Designing a minibinder against a histidine-containing phosphotransfer protein

The binder covered a mostly helical surface of a rosid histidine-containing phosphotransfer protein, where leucine, valine and phenylalanine side chains lay among polar and acidic ones. No experiment was done, so all structures and changes in binding here are computed predictions.

Target sequence: MATAFKVQLKHLVQSMLDEGILDSQFIQLQALQDASNPNFVAEVITLFCNEAQRIINDLEIYIGQQDVDFSKMDANVHQLKGSSSSIGARRVTLACADLREASDERNKDRCRQVLIRINQEYATLKVKFQNLLQLENTISAIENNHHQFLDGRYSTMANMHQL

Starting binder, 65 residues: MEFRERLRRAIRTAKNATSDEIYDFLKEIIETNDPEDARRMINFLRIFFPAEVDEFEEKLEKQEQ

Co-folded model of the target and the binder:
């Protein structure tokens, strides 16, 4: 029942790996999901996207100020770099590294250019993650219903034998 | 124990903890793992507990100064 959606999920992840949007760390993230935590990947993606959007919004505020606080910029991009690296968001991680360098140099124009790139890479990632979440949620709903259905069927069959 | 299993356990522990307990747990991670593994675990926990990790890192910077 869920096999076609699992194939679609595998193809989506593989395409993101092939394009360099993800790296192999995302495969390790998937490996943390098991029966005791069946929604782990969806949870991590949701939490990451919420935090990443907040950080990017704050970075845009900081770079738009007349006097840029590069210390606050570096602290925020450090957070985004750490989170994106942990889930395997390769292109976002690389762009974060470049923003840290530009911030260390106190180069406002370079920071602005790299932040545009971060926005572009995050927008691409977010669309693909939204598709991935839909597949994960669909698979999870099917497998949960399947287990409940099979348990009910086998229990009913056992009762019929007693009759 | 393998790093993946240590990380899985750390996430479960932190999810069951209060915010104050998370701070003490982050200290335990630094004290009981090599520095590279501790850094990787804390960066992953940042996804779940961004405010607590930020506060923890600020406190560490003050102690080192």
């Amino acid at each position: 029942m869920a096999t076609a959606f699992k194939v679609q999920l595998k193809h989506l992840v593989q395409s993101m790996l092939d394009e360099g949007i993800l790296d192999s760390q995302f495969i390790q993230l998937q490996a943390l999901q098991d029966a005791s935590n069946p929604n782990f990947v969806a949870e991590v993606i949701t939490l990451f996207c919420n935090e990443a959007q907040r950080i990017i919004n704050d970075l845009e505020i900081y770079i738009g100020q007349q006097d840029v606080d590069f210390s606050k910029m570096d602290a925020n991009v450090h957070q985004l770099k750490g989170s994106s690296s942990s889930i395997g968001a390769r292109r976002v991680t690389l762009a974060c590294a470049d923003l840290r360098e530009a911030s260390d140099e106190r180069n406002k124009d370079r920071c602005r250019q790299v932040l545009i790139r971060i926005n572009q890479e995050y927008a691409t990632l977010k669309v693909k993650f939204q598709n991935l979440l839909q597949l994960e949620n669909t698979i999870s709903a099917i497998e949960n219903n399947h287990h409940q259905f099979l348990d009910g069927r086998y229990s009913t069959m056992a009762n019929m034998h007693q009759l | 124990m393998e790093f993946r299993e240590r990380l899985r356990r750390a996430i479960r522990t932190a999810k069951n903890a209060t915010s104050d307990e998370i701070y003490d747990f982050l200290k335990e991670i630094i004290e009981t793992n090599d520095p590279e593994d501790a850094r990787r675990m804390i960066n992953f926990l940042r996804i779940f507990f961004p405010a607590e990790v930020d506060e923890f890192e600020e406190k560490l910077e003050k102690q080192e100064q």

Each trial altered the parent sequence, meaning the best binder up to that point. Substitutions always refer to the binder.

In trial 1, F44Y was predicted to impair binding. The phenylalanine had rested against target L29, L32, F40 and S86, with a backbone hydrogen bond to S86. Tyrosine kept only the leucines, suggesting that its hydroxyl fitted poorly in this parent's arrangement.

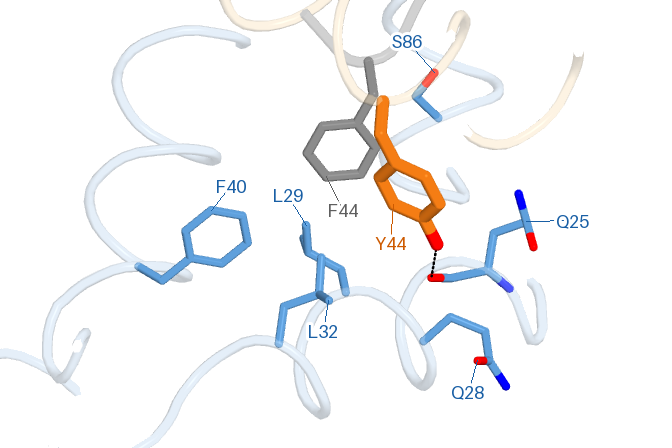
F44Y near target L29, L32, F40 and S86, with the old side chain gray, the new one orange and target residues blue. Only one of the repeated predictions is pictured each time, with dashes for its possible hydrogen bonds; some don't hold up in repeat predictions, and the text doesn't count them.

Trial 2, R8Y, gave a large predicted loss. The arginine had hydrogen-bonded to the backbone of target A31 and L32 and formed a salt bridge with D34. The variant could not be placed reliably, perhaps because a rigid ring cannot reproduce those polar links.

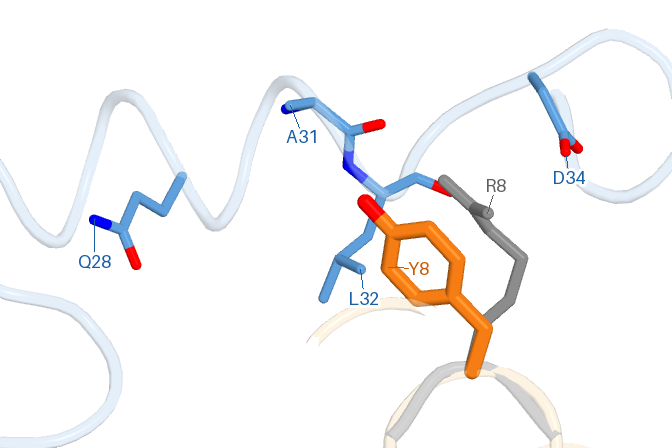
R8Y overlaid on the parent's pose, near target A31, L32 and D34.

R40E, in trial 3, left predicted binding about the same. The arginine had only grazed target Q28, while glutamate hydrogen-bonded to target Q25. A new bond at this edge apparently counted for little, and the substitution was not kept.

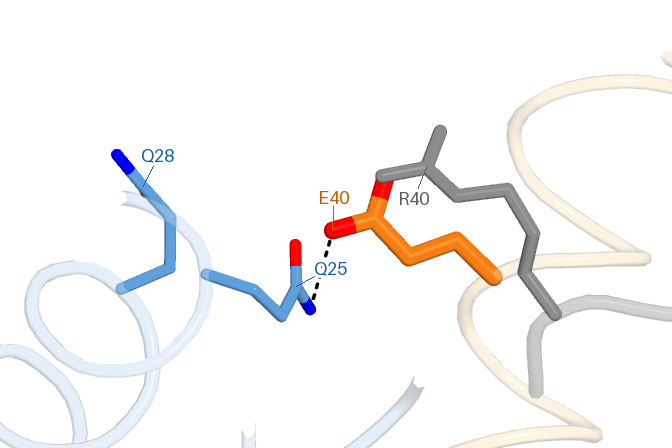
R40E beside target Q25 and Q28.

Trial 4 combined P50N, D54Q and E57Q and was computed to be strongly unfavorable. In the parent, binder P50 met target E51, binder D54 hydrogen-bonded to target Q79, and binder E57 brushed target H78. No dependable complex emerged, and the cause could not be narrowed to one substitution.

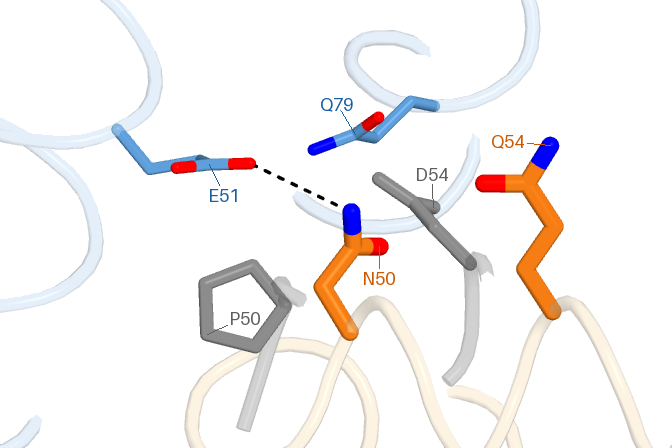
P50N and D54Q with target E51 and Q79.

R4Y, F44D and E57R together brought a large predicted loss in trial 5. Binder R4 had lain against target A31 and L32, and the variant's placement was uncertain. Putting a charged aspartate among the target's leucines at position 44 was a plausible cause, though it was not tested alone.

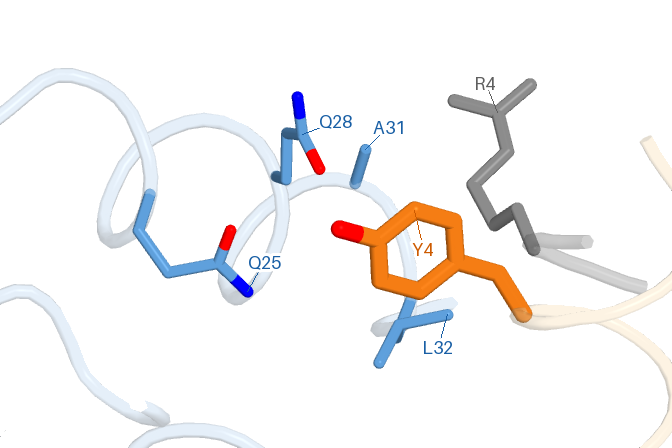
R4Y overlaid on the parent's pose, near target A31 and L32.

In trial 6, R46G was predicted to impair binding severely. The arginine had leaned on target Q79, and without it no clear binding mode was found. Glycine removes the side chain and favors helices poorly, so it may also have loosened the binder's third helix.

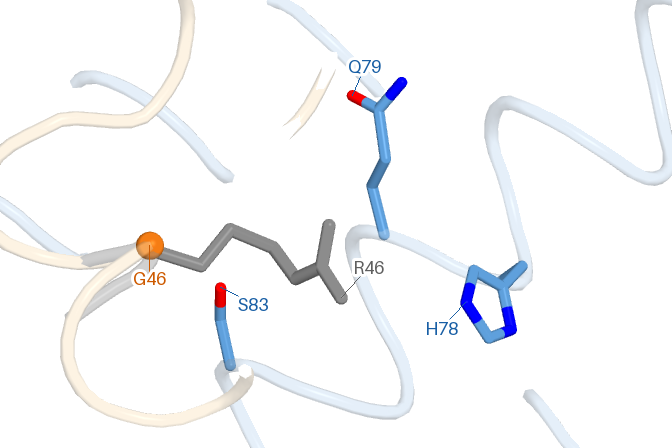
R46G overlaid on the parent's pose, near target H78, Q79 and S83.

Trial 7 made R8E, R46S and P50S, for another large predicted loss. Glutamate put a negative charge where arginine had paired with target D34, and the serines replaced residues touching target Q79 and E51. Any of these could explain the lack of a reliable pose.

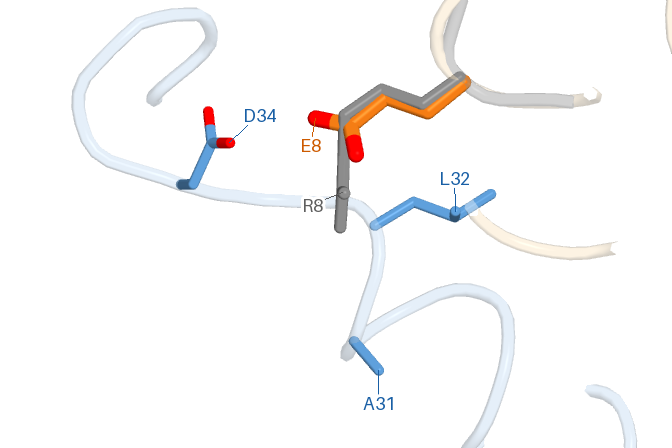
R8E overlaid on the parent's pose, near target A31, L32 and D34.

D54Y, in trial 8, was predicted to improve binding. The aspartate's hydrogen bond to target Q79 gave way to tyrosine contact with target A75, and binder I47 newly reached target L29. The broad ring probably covered this surface better. The variant became the parent sequence.

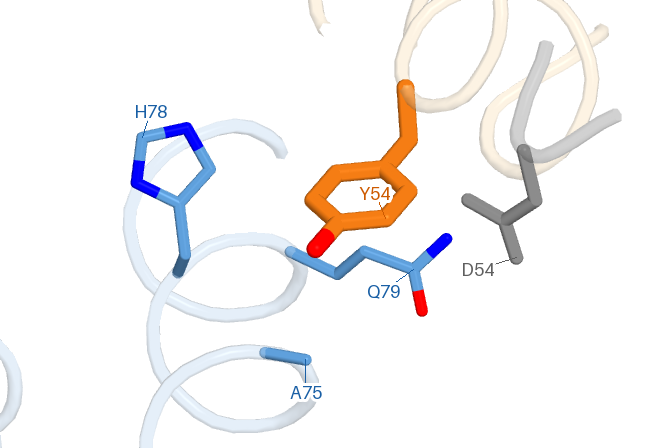
D54Y beside target A75, H78 and Q79.

Trial 9, I47W, was computed to be highly unfavorable. Isoleucine had nestled among target L29, V44 and S86. The variant had no trustworthy placement, most likely because tryptophan was too bulky for that hollow.

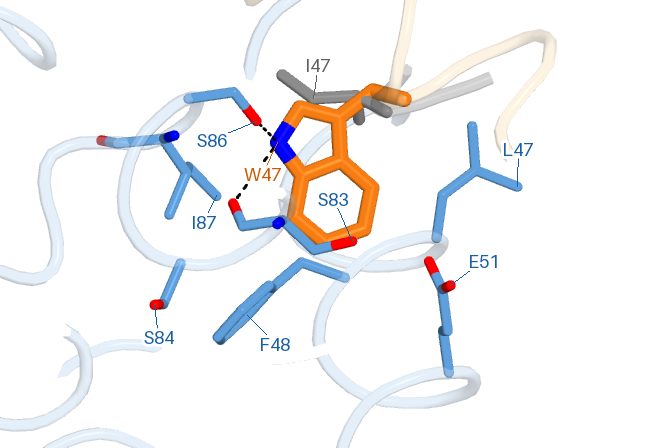
I47W among target L47, F48, S83, S86 and I87.

Trial 10 paired R8Q with N43K and yielded a predicted gain. Glutamine kept a hydrogen bond to the backbone of target L32 and replaced the D34 salt bridge with a hydrogen bond, while binder R4 took up a salt bridge to D34. Lysine 43 retained the asparagine's backbone bond to target S86 and, being longer, reached Q25 and hydrogen-bonded to S85. Both substitutions were carried forward, their separate contributions unknown.

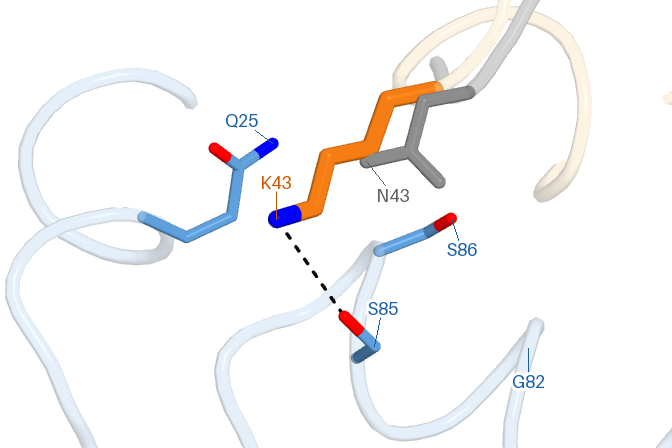
N43K with target Q25, G82, S85 and S86.

F44Y and Y54D, in trial 11, produced no clear change in predicted binding. Tyrosine 44 held target L29 and L32 but lost Q25 and Q28. Aspartate 54 kept target Q79 but lost H78. New contacts from binder F3 and R4 to target L32 may have compensated, or tyrosine 54 may have mattered less in this background. The parent stayed.

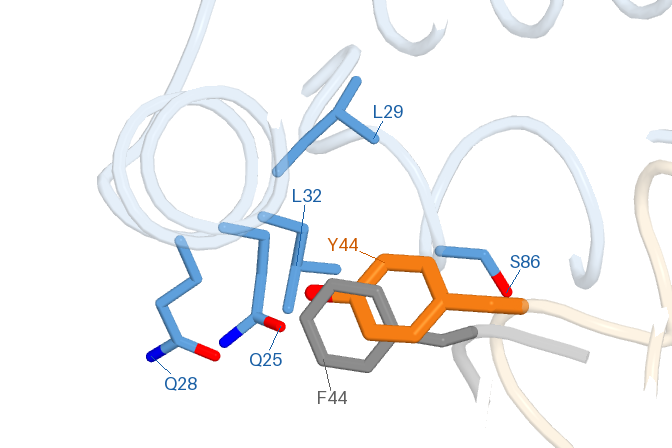
F44Y near target Q25, Q28, L29 and L32.

Trial 12 introduced R4K, F48I and F49K, which together were computed to be favorable. Lysine 4 preserved the arginine's bonds to target A31 and D34 and added contact with L32. Isoleucine 48 touched only target L47, whereas phenylalanine had also met F40, E43 and V44. Position 49 made no lasting contact either way. Elsewhere, binder Q8 gained a hydrogen bond to target N37, and binder K43 traded its bond to target S85 for one to Q25. These shifts did not single out a cause, and all three substitutions were kept.

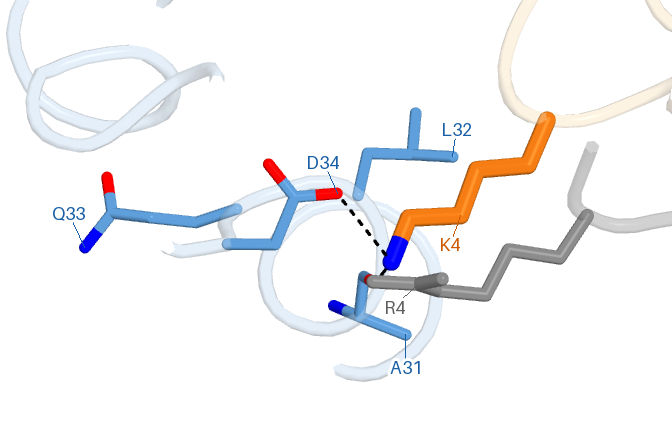
R4K beside target A31, L32, Q33 and D34.

In trial 13, I11V with F56I was computed to be roughly neutral. Valine still reached target F40, so a smaller branched side chain seemed sufficient, and position 56 stayed off the interface. Neither substitution was retained.

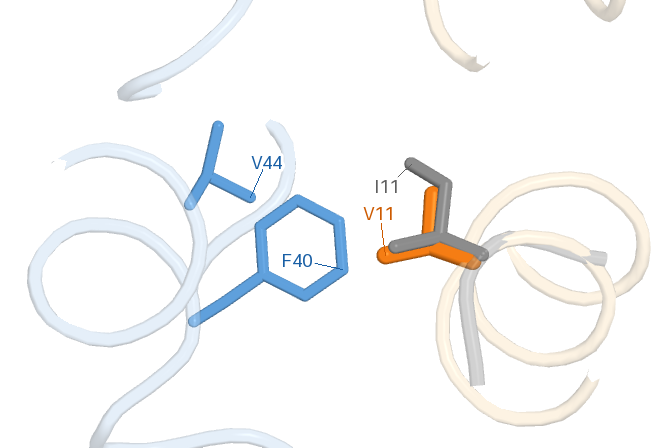
I11V near target F40 and V44.

Trial 14 made F44Y alone, with little effect on predicted binding. The ring again held target L29 and L32. It lost target Q28, which binder K43 now hydrogen-bonded instead. Given trial 1, the hydroxyl's cost appeared to depend on the surrounding sequence. Phenylalanine remained.

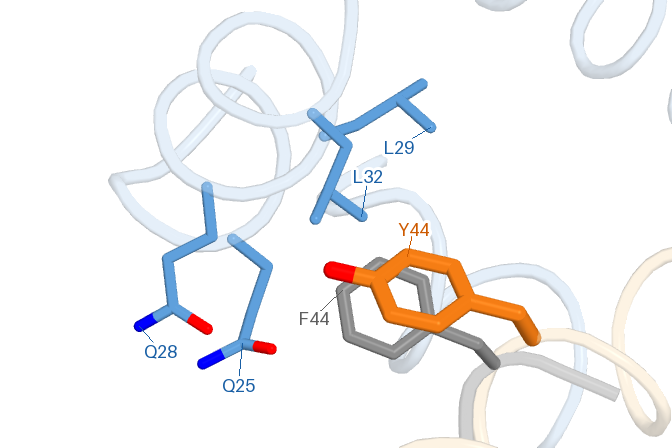
F44Y with target Q25, Q28, L29 and L32.

K43L was computed to be unfavorable in trial 15. Leucine maintained the backbone bond and contact with target S86 but lost Q25, and binder Q8 lost its hydrogen bonds to target D34 and N37. This polar edge seemed to prefer a side chain able to donate a hydrogen bond.

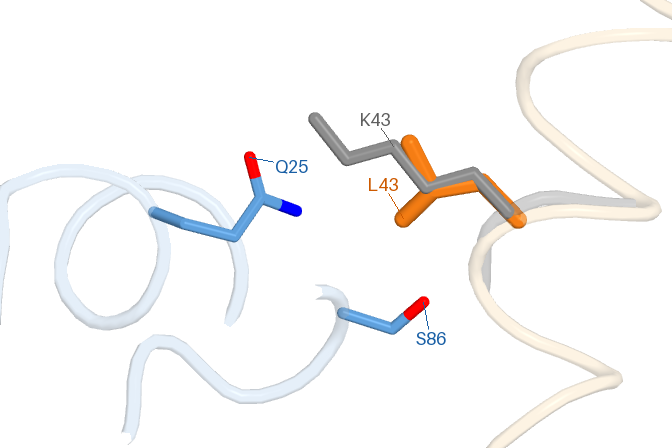
K43L beside target Q25 and S86.

Trial 16, K43R with R46W, resulted in a large predicted loss. Arginine 43 hydrogen-bonded to target S85 instead of Q25. Tryptophan 46 kept target G82 and added H78, but the backbone bond from that position to S83 disappeared. The bulky ring may have displaced the helix, although neither substitution was isolated.

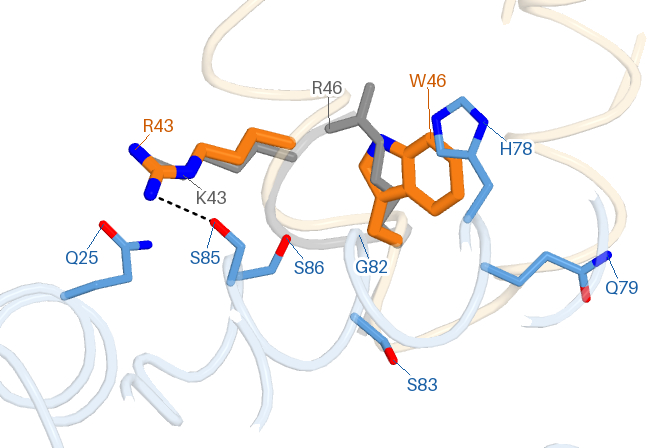
K43R and R46W near target Q25, H78, G82, S83 and S85.

R12V and A51W, in trial 17, were predicted to impair binding greatly. Valine lost the arginine's hydrogen bond to target N37, and binder Q8 also let go of N37. Tryptophan, replacing an alanine that scarcely met the target, hydrogen-bonded to target E51 and lay against N76 and Q79. Those additions apparently could not offset the losses around N37, or themselves strained the fit.

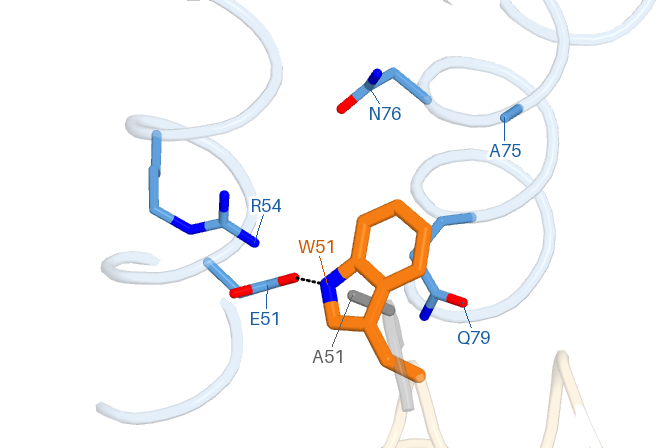
A51W among target E51, R54, N76 and Q79.

Trial 18 brought together K4Y, R12A and K15F and was computed to be very unfavorable. It removed the side chains that had paired with target D34, hydrogen-bonded to N37 and rested on L47, respectively, and no convincing complex remained. Stripping positive charge from the helix facing the target's acidic loop was a possible explanation.

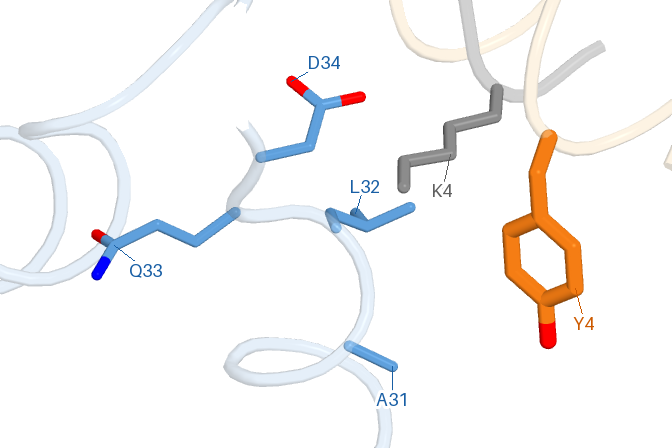
K4Y overlaid on the parent's pose, near target A31, L32 and D34.

The best design overall came from trial 12 and carried R4K, R8Q, N43K, F48I, F49K and D54Y. It showed a large predicted gain over the start, with a confidently modelled interface.

Final binder: MEFKERLQRAIRTAKNATSDEIYDFLKEIIETNDPEDARRMIKFLRIIKPAEVYEFEEKLEKQEQ

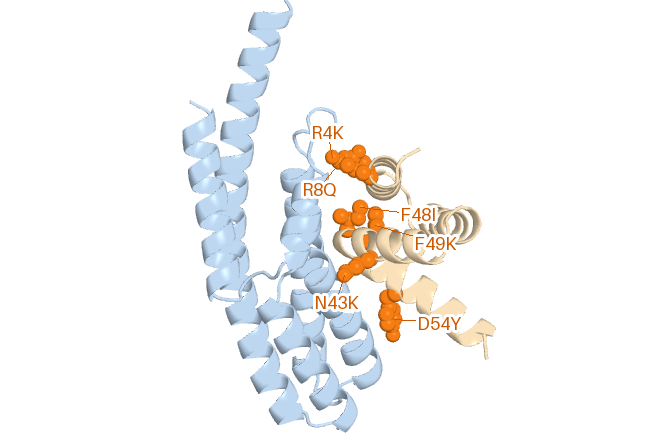
The final complex, with the target pale blue, the binder pale orange and side chains that differ from the start as orange spheres.

Overall, the predictions favored a hydrophobic center with polar edges. At the center, binder F44 covered target L29 and L32, while the compact binder I47 fitted among target V44, F48, S86 and I87. Binder position 11 accepted isoleucine or valine against target F40. Along the target's D34 and N37 loop, the favored designs offered long hydrogen-bond donors, namely binder K4, Q8 and R12. Binder K43 suited target Q25 and S86. Binder R46, P50 and Y54 lined the target helix running from A75 to S83, although the tyrosine's advantage was clear only in an early background.

The single substitutions argued against tyrosine at binder position 8, leucine at 43, glycine at 46 and tryptophan at 47, and tyrosine at 44 offered no predicted benefit. Less certainly, the combined trials argued against negative charge at 8 or 44, tyrosine at 4, bulky rings at 46 or 51, and replacing R12 or P50.